# Shaping a Nanobody Against the RelE Toxin

The site addressed here on RelE, a bacterial addiction module toxin, poses a problem of mixed chemistry. Its helices and loops place nonpolar side chains among basic residues and exposed backbone groups. A binder must fit this surface while compensating for the water it strips from any polar group it covers.

Target sequence: MHIITRKRLEDFAQAHPDARVSLQHWFTIVRKSDYTSFVELRRTFPSADQVGQFTVFNIGGNKFRLIAAIHYNRKKLYIRHILTHTEYDRGTWRT

Starting nanobody sequence: QVQLQESGGGLVQPGGSLRLSCAASGFTFPSIYDYWVRQAPEKGLEWVSTINVASGTTYYADSVKGRFTVSRDNAKNTLYLQMNSLKPEDAAQYYCAKEVRVSPHTTKEYRGQGTQVTVSS

Folding the sequences together gives this model.
């Protein structure tokens, strides 16, 4: 999958150094994979959820959430948000 | 009561090899990922290598690719890191970690206490 953009990962890891390892891990896996569907993606990320048009990943166990729009036919993943689990639970990312 | 115990660290010369082990016990569910991270003095944690437990697919940081090999013995529930062609910059405390699904919607990360790798001429 082509990930758009790496800068959002870097910015979040700078603000949250404890996320750096888990984001590097996530990036390497996703970049080396070509998922054709959410069902296939869940085989790699069993805790991923579909929320409306978005896919939500657990990062660093339950500490962080990465929210992405995935275009499976074009093999592209757009990072929309990276949040702490507390920020995610507040739901403000929906507005 | 889950436990992760690393072993196999030590002092090695540049270009040498070490094999790290991580014994896991007390886990009710299989992990999704097993991985190695390392921390040098006064540095942050660096991700090193990952294995997908179900598929056996392996992943490496660019800094160790071609020199390190991650593997598992599923019968022993043991994670390994074979480190070849060791460099001074590989010296660090090495930790094994597991990402485990603890409910249908929740994962948890477990990390061991680490084992020290020292590379000196």
């Amino acid at each position: 999958m082509h990930i758009i953009t790496r800068k959002r990962l870097e910015d979040f890891a700078q603000a949250h150094p404890d996320a750096r390892v888990s984001l590097q891990h996530w990036f390497t896996i996703v970049r080396k994979s070509d998922y054709t569907s959410f069902v296939e993606l869940r085989r790699t990320f069993p805790s991923a959820d579909q929320v409306g048009q978005f896919t939500v990943f657990n990062i660093g166990g339950n500490k962080f959430r990465l929210i992405a729009a995935i275009h499976y036919n074009r093999k592209k993943l757009y990072i929309r948000h990276i949040l702490t689990h507390t920020e995610y639970d507040r739901g403000t990312w929906r507005t | 009561q889950v436990q992760l115990q690393e072993s196999g660290g030590g002092l090695v010369q540049p270009g040498g090899s070490l094999r790290l082990s991580c014994a896991a016990s007390g886990f009710t569910f299989p992990s999704i990922y097993d991985y190695w991270v390392r921390q040098a003095p006064e540095k942050g944690l660096e991700w090193v290598s990952t294995i997908n437990v179900a598929s056996g697919t392996t992943y490496y940081a660019d800094s160790v690719k071609g020199r390190f090999t991650v593997s598992r013995d599923n019968a022993k529930n043991t994670l390994y890191l074979q480190m070849n062609s060791l460099k001074p910059e590989d010296a660090a405390q090495y930790y094994c970690a597991k990402e485990v699904r603890v409910s249908p919607h929740t994962t948890k990360e477990y990390r061991g206490q680490g084992t020290q790798v020292t590379v000196s001429s």

All structures and binding effects described here come from computation rather than measurement. Residues are numbered sequentially along each chain, without an antibody numbering scheme. Each trial makes one swap in the template, meaning the best binder so far.

## Trial 1: R101T

With the template as the baseline, R101T leaves predicted affinity about level. The binder's R101, in CDR3, rests against target P46 and hydrogen-bonds to its backbone, but also lies near the positive charge of target R42. Threonine removes the like charge and keeps only a glancing contact with P46. Relief from repulsion may cancel the lost contacts, and the template is unchanged.

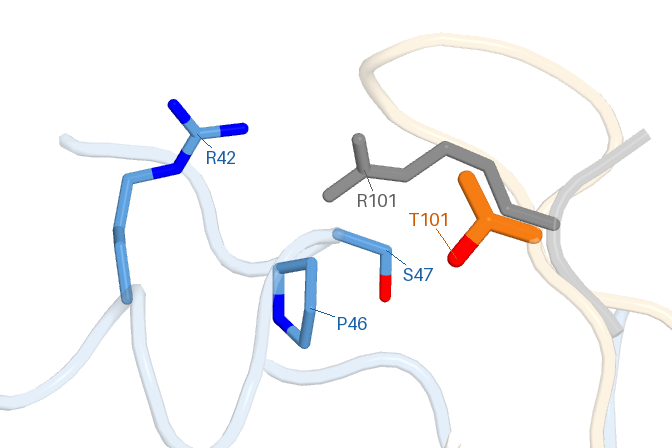
R101T beside target R42, P46 and S47, with the old side chain gray, the new one orange and the target's residues blue. Each close-up shows one of several predicted models, with close polar atoms joined by dashes; the discussion ignores those that don't recur across predictions.

## Trial 2: Y59T

Once Y59T is made, the binder is expected to grip the target far more loosely than the template does. The tyrosine, in CDR2, lies against target I29 on a helix. The variant cannot be placed reliably on the target, so its contacts are unknown, but threonine may be too short to cover this nonpolar patch. Tyrosine stays.

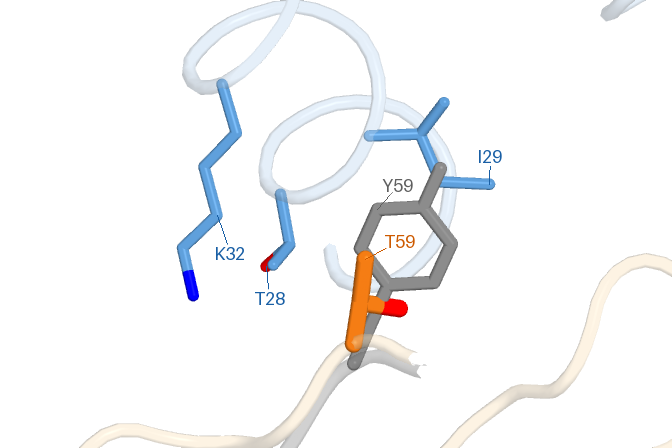
Y59T with target T28, I29 and K32.

## Trial 3: T107Q

In the T107Q variant, the modelled interaction with the target is preserved. This CDR3 threonine only brushes target S47, N58, G61 and N62. Glutamine hydrogen-bonds to S47 and packs against S47 and G61, while binder E99 gains a hydrogen bond to the backbone of target G61. The cost of ordering and desolvating a flexible amide may offset these additions, and the swap is not adopted.

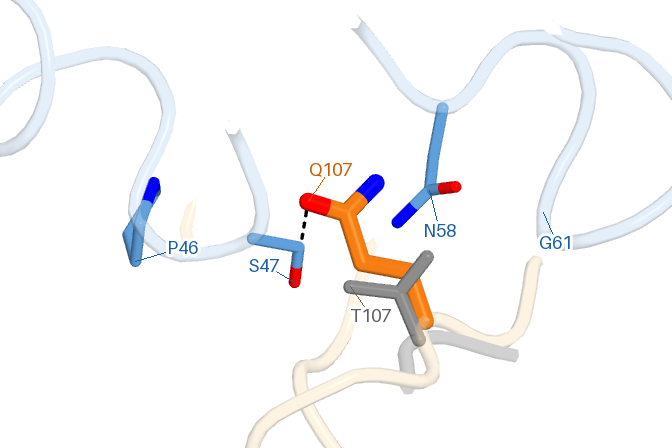
T107Q with target P46, S47, N58 and G61.

## Trial 4: R101K

The R101K variant keeps its predicted affinity. Lysine reproduces arginine's packing and backbone hydrogen bond at target P46 and adds contact with target S47. It also keeps a positive charge near target R42, which may explain why little changes. The template retains arginine.

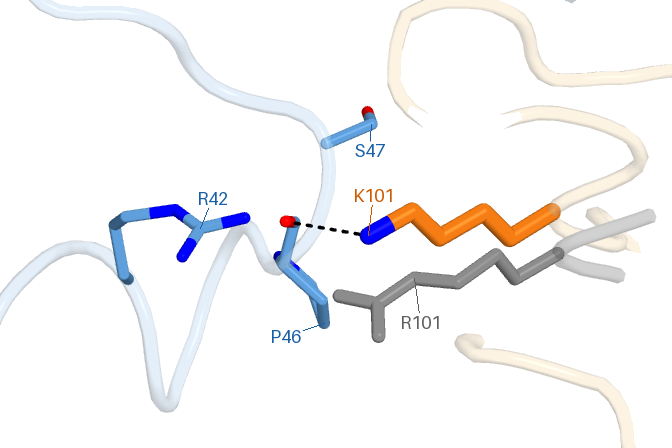
R101K with target R42, P46 and S47.

## Trial 5: R101L

Introduced into the template, R101L produces a gain in predicted binding. Leucine gives up the hydrogen bond to the backbone of target P46, but packs against P46 and S47 without bringing a charge near target R42. Threonine sheds the charge and lysine keeps the packing, yet neither helps, so the gain probably requires both together. R101L is carried forward.

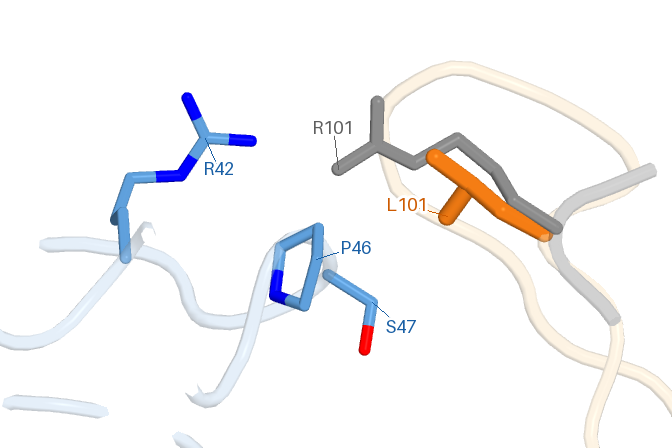
R101L with target R42, P46 and S47.

## Trial 6: Y59W

Relative to the template, Y59W keeps computed affinity at baseline. Tryptophan covers target I29 as tyrosine does. Set beside the threonine result, this suggests that the position needs a large side chain and that either aromatic serves. With nothing gained, tyrosine remains.

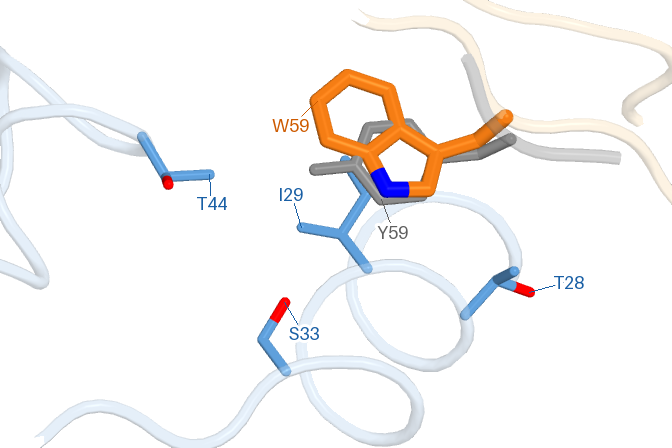
Y59W with target T28, I29, S33 and T44.

## Trial 7: T50N

With T50N in place, the binder is predicted to hold the target more loosely than the template does. At this CDR2 position, both threonine and asparagine pack against target H25 and hydrogen-bond to it. The contacts therefore do not explain the loss, and the swap is dropped.

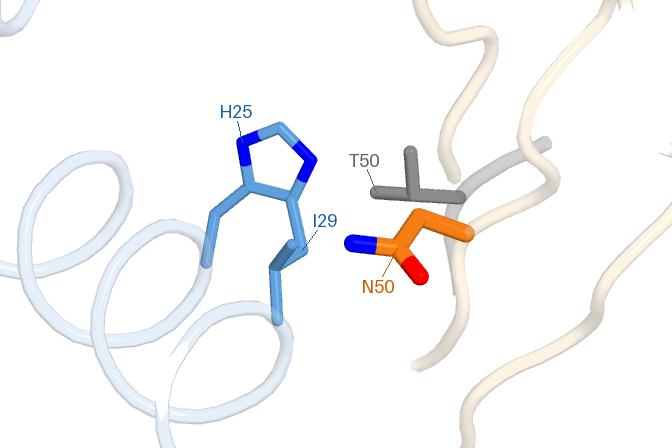
T50N with target H25 and I29.

## Trial 8: E99K

In the E99K variant, the predicted interaction is greatly weakened. The CDR3 glutamate only grazes target H25, and the lysine variant yields no dependable structure of the complex. One possible cause is electrostatic, since the swap turns a negative charge positive near a site rich in arginine and lysine. Glutamate is retained.

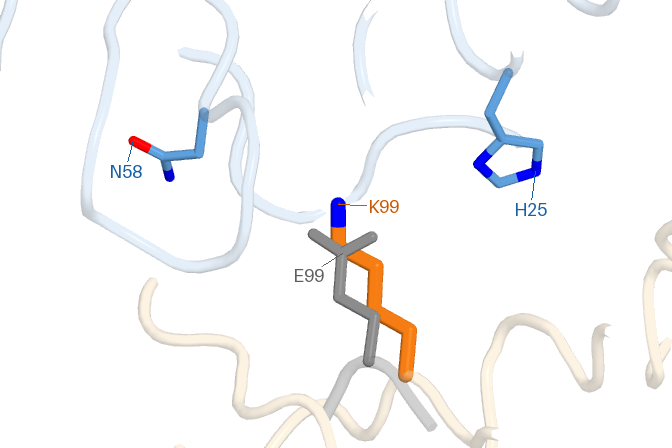
E99K with target H25 and N58.

## Trial 9: Y35L

The Y35L variant gains predicted affinity. The CDR1 tyrosine makes only marginal contact with target V21, whereas leucine settles against target H25. In CDR3, binder H105 also gains hydrogen bonds to the backbone of target S47 and A48. The smaller side chain may let the whole binding face seat more closely. Y35L joins R101L in the template.

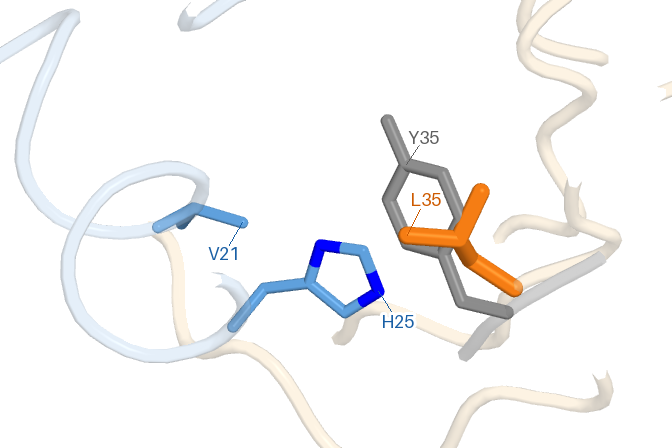
Y35L with target V21 and H25.

## Trial 10: E99V

Placed in the template, E99V produces a loss in computed binding. The glutamate now lightly touches target N58, while valine makes no consistent contact. Binder H105 also loses its hydrogen bonds to the backbone of target S47 and A48. Together with the lysine result, this suggests that glutamate acts indirectly, through its charge or by supporting the shape of CDR3. It stays.

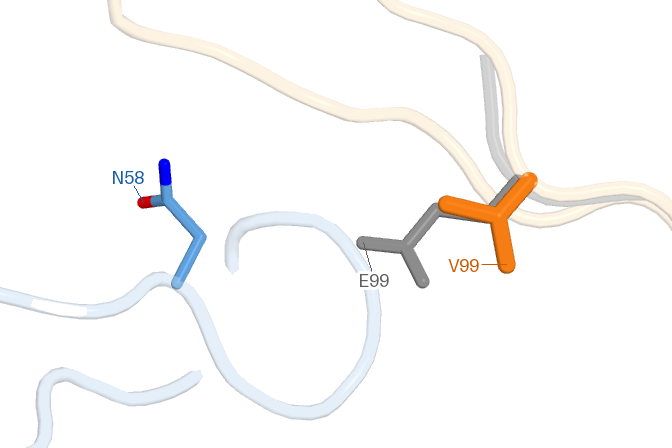
E99V with target N58.

## Trial 11: L101N

Compared with the template, L101N sharply lowers predicted affinity. Leucine packs against target S47, but asparagine scarcely reaches it or target P46. Binder H105 loses both its hydrogen bonds to the backbone of target S47 and A48 and its packing against target D49. Because the two side chains are similar in size, leucine's nonpolar character is probably what holds this part of CDR3 in place. Leucine is kept.

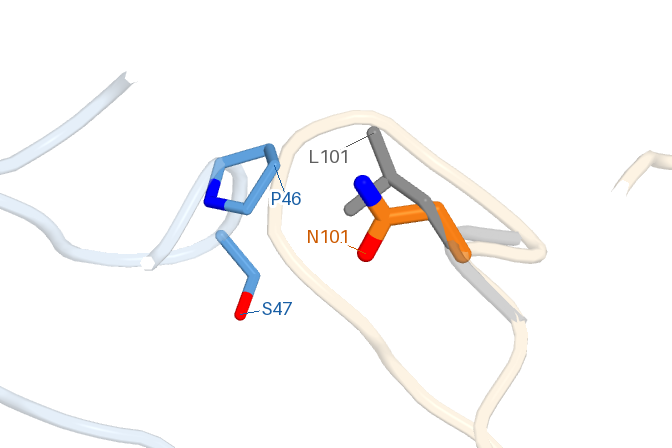
L101N with target P46 and S47.

## Trial 12: E109D

Once E109D is made, the binder is expected to grip less tightly than the template. This CDR3 glutamate skims target S22 and G61. The shorter aspartate forms a hydrogen bond to the G61 backbone, but binder T106 loses its packing against target N62. As the charge is unchanged, the new bond may come at the price of a less favorable loop shape. The swap is discarded.

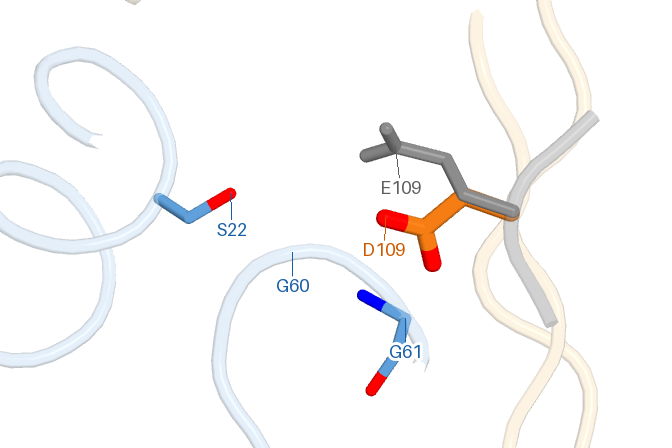
E109D with target S22, G60 and G61.

## Trial 13: N52H

In the N52H variant, the modelled interaction is strengthened. The CDR2 asparagine hardly engages target R43 and T44. Histidine hydrogen-bonds to the backbone of both and packs against T44. Its ring seems to supply the reach needed to meet these backbone groups, along with a flat surface for packing. N52H enters the template.

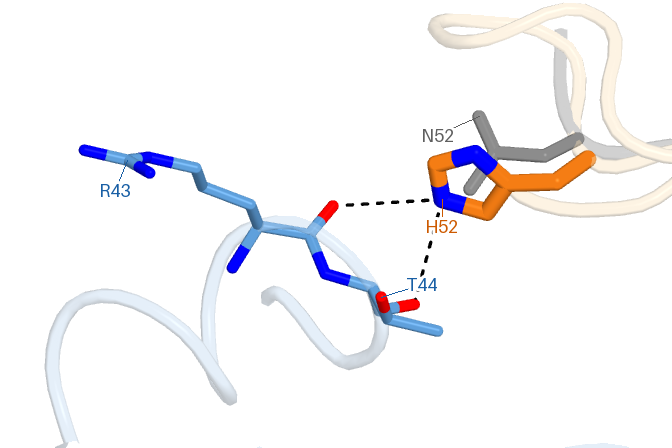
N52H with target R43 and T44.

## Trial 14: H105I

The H105I variant loses predicted affinity. The histidine hydrogen-bonds to target D49 and to the backbone of target S47 and A48. Isoleucine cannot make these bonds, although it keeps the packing against D49 and a bond from its own backbone to target N58. Elsewhere, binder V37 gains contact with target V21, and binder Y59 loses contact with target K32. The missing hydrogen bonds are the likeliest cause, and histidine stays.

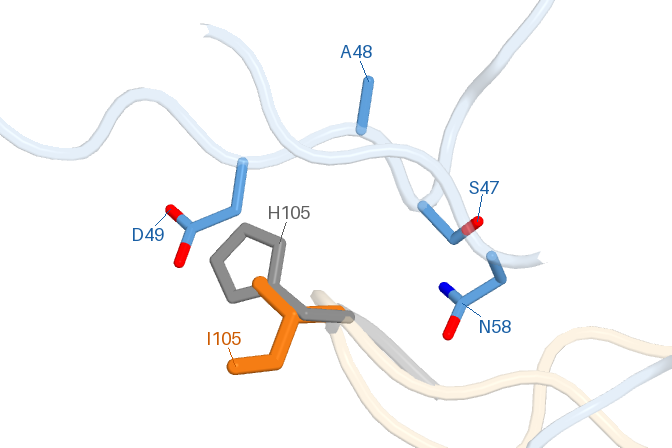
H105I with target S47, A48, D49 and N58.

## Trial 15: Y33I

Introduced into the template, Y33I produces a large loss in predicted binding. The CDR1 tyrosine spans target H25 and I29 and hydrogen-bonds to the backbone of target T44. Isoleucine keeps only the H25 contact, and binder L35 no longer packs there. A new backbone-to-backbone hydrogen bond between binder T107 and target N62 does not compensate. A short, branched side chain apparently cannot fill the space of the ring, and the swap is rejected.

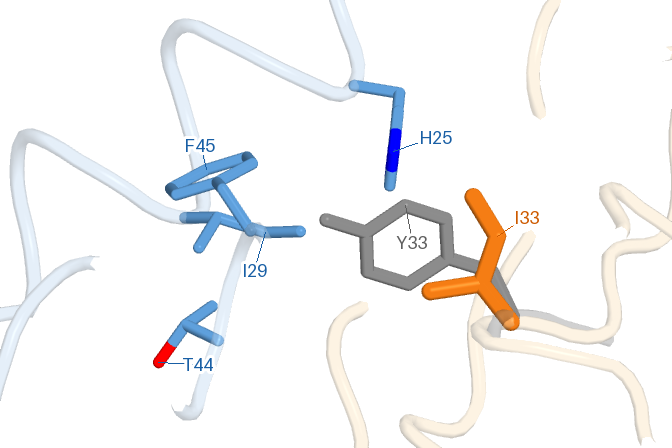
Y33I with target H25, I29, T44 and F45.

## Trial 16: L35R

With the template as the baseline, L35R lowers computed affinity. Arginine packs against target H25 as leucine does, but binder L101 loses its packing against target P46. Like the original tyrosine, arginine may be too large for close seating, and its charge may be unwelcome at this basic site. Leucine remains.

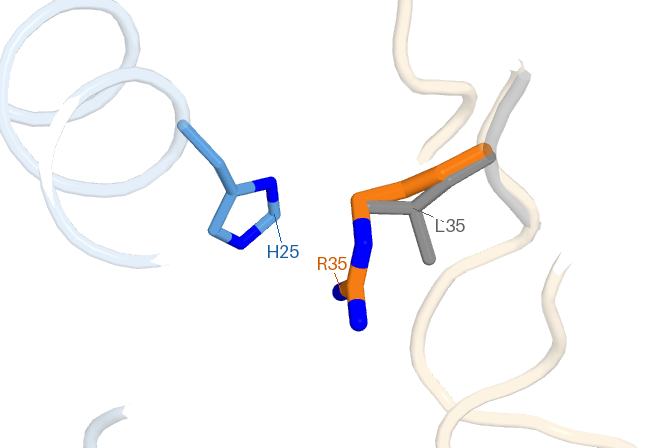
L35R with target H25.

## Trial 17: Y33F

Once Y33F is made, the binder is predicted to grip more tightly than the template does. Removing the hydroxyl sacrifices the hydrogen bond to the backbone of target T44, but the ring now packs against target T44 and F45 as well as H25 and I29. Binder V37 gains contact with target V21, and binder T107 forms a backbone-to-backbone hydrogen bond with target N62. Read alongside the isoleucine result, this suggests that the ring is the useful part of tyrosine and fits better without the hydroxyl. Y33F is carried forward.

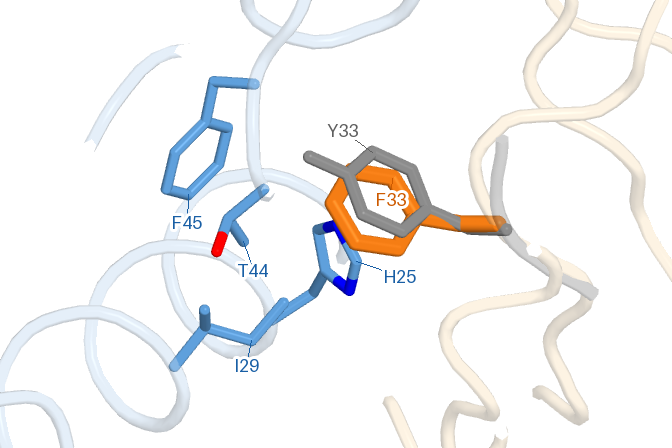
Y33F with target H25, I29, T44 and F45.

## Trial 18: H52Y

In the H52Y variant, the computed interaction is much weakened. Tyrosine still packs against target T44 and hydrogen-bonds to the backbone of target R43, but the bond to the T44 backbone disappears. In CDR3, binder H105 loses its bonds to the backbone of target S47 and A48, and binder T107 loses its packing against target N58. The larger ring may tilt the binder away from these contacts. Histidine is retained.

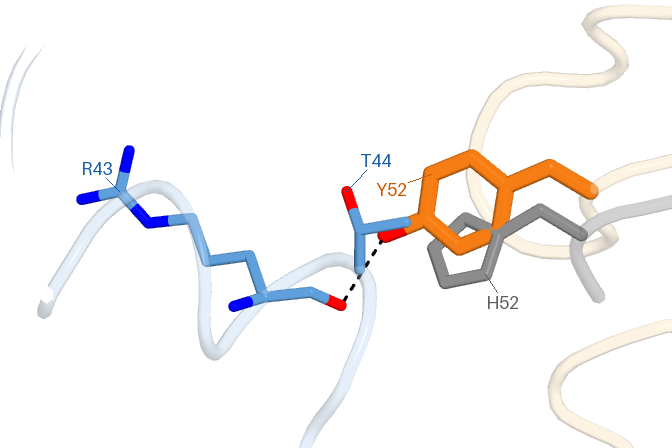
H52Y with target R43 and T44.

## The final design

The best design overall is Y33F/Y35L/N52H/R101L. It is predicted to bind far better than the starting nanobody, and its interface is modelled with confidence.

Final sequence: QVQLQESGGGLVQPGGSLRLSCAASGFTFPSIFDLWVRQAPEKGLEWVSTIHVASGTTYYADSVKGRFTVSRDNAKNTLYLQMNSLKPEDAAQYYCAKEVLVSPHTTKEYRGQGTQVTVSS

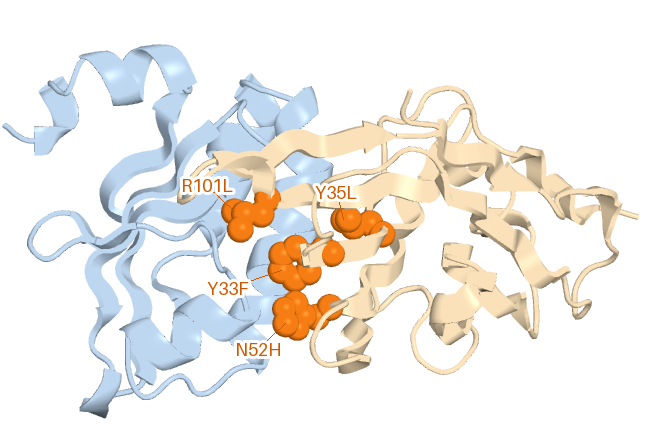
The whole final complex, with the target pale blue, the binder pale orange and the side chains that differ from the start as orange spheres.

## What this target wants from a binder

Over the target's helical face, the predictions favor aromatic and nonpolar side chains. Phenylalanine at binder position 33 bridges target H25, I29, T44 and F45, leucine at 35 meets target H25, and tyrosine or tryptophan at 59 covers target I29. Threonine is preferred to asparagine at 50. The binder's framework residues V37 and W47 also pack against this face, though neither is varied here.

Along the target's loops and neighboring backbone, the predictions favor histidines at binder positions 52 and 105 for hydrogen bonding, and leucine at 101 for uncharged packing against target P46 and S47. Binder T106 and T107 extend the interface to target N62. Glutamate is favored at binder positions 99 and 109 despite little direct contact.

The predictions disfavor positive charge at binder positions 35, 99 and 101, small polar residues at 101, loss of the ring at 33 or 59, a nonpolar residue at 105, and tyrosine's bulk at 35 or 52. An added hydrogen bond does not by itself raise predicted affinity, so each swap should also be judged by what it does to the rest of the interface.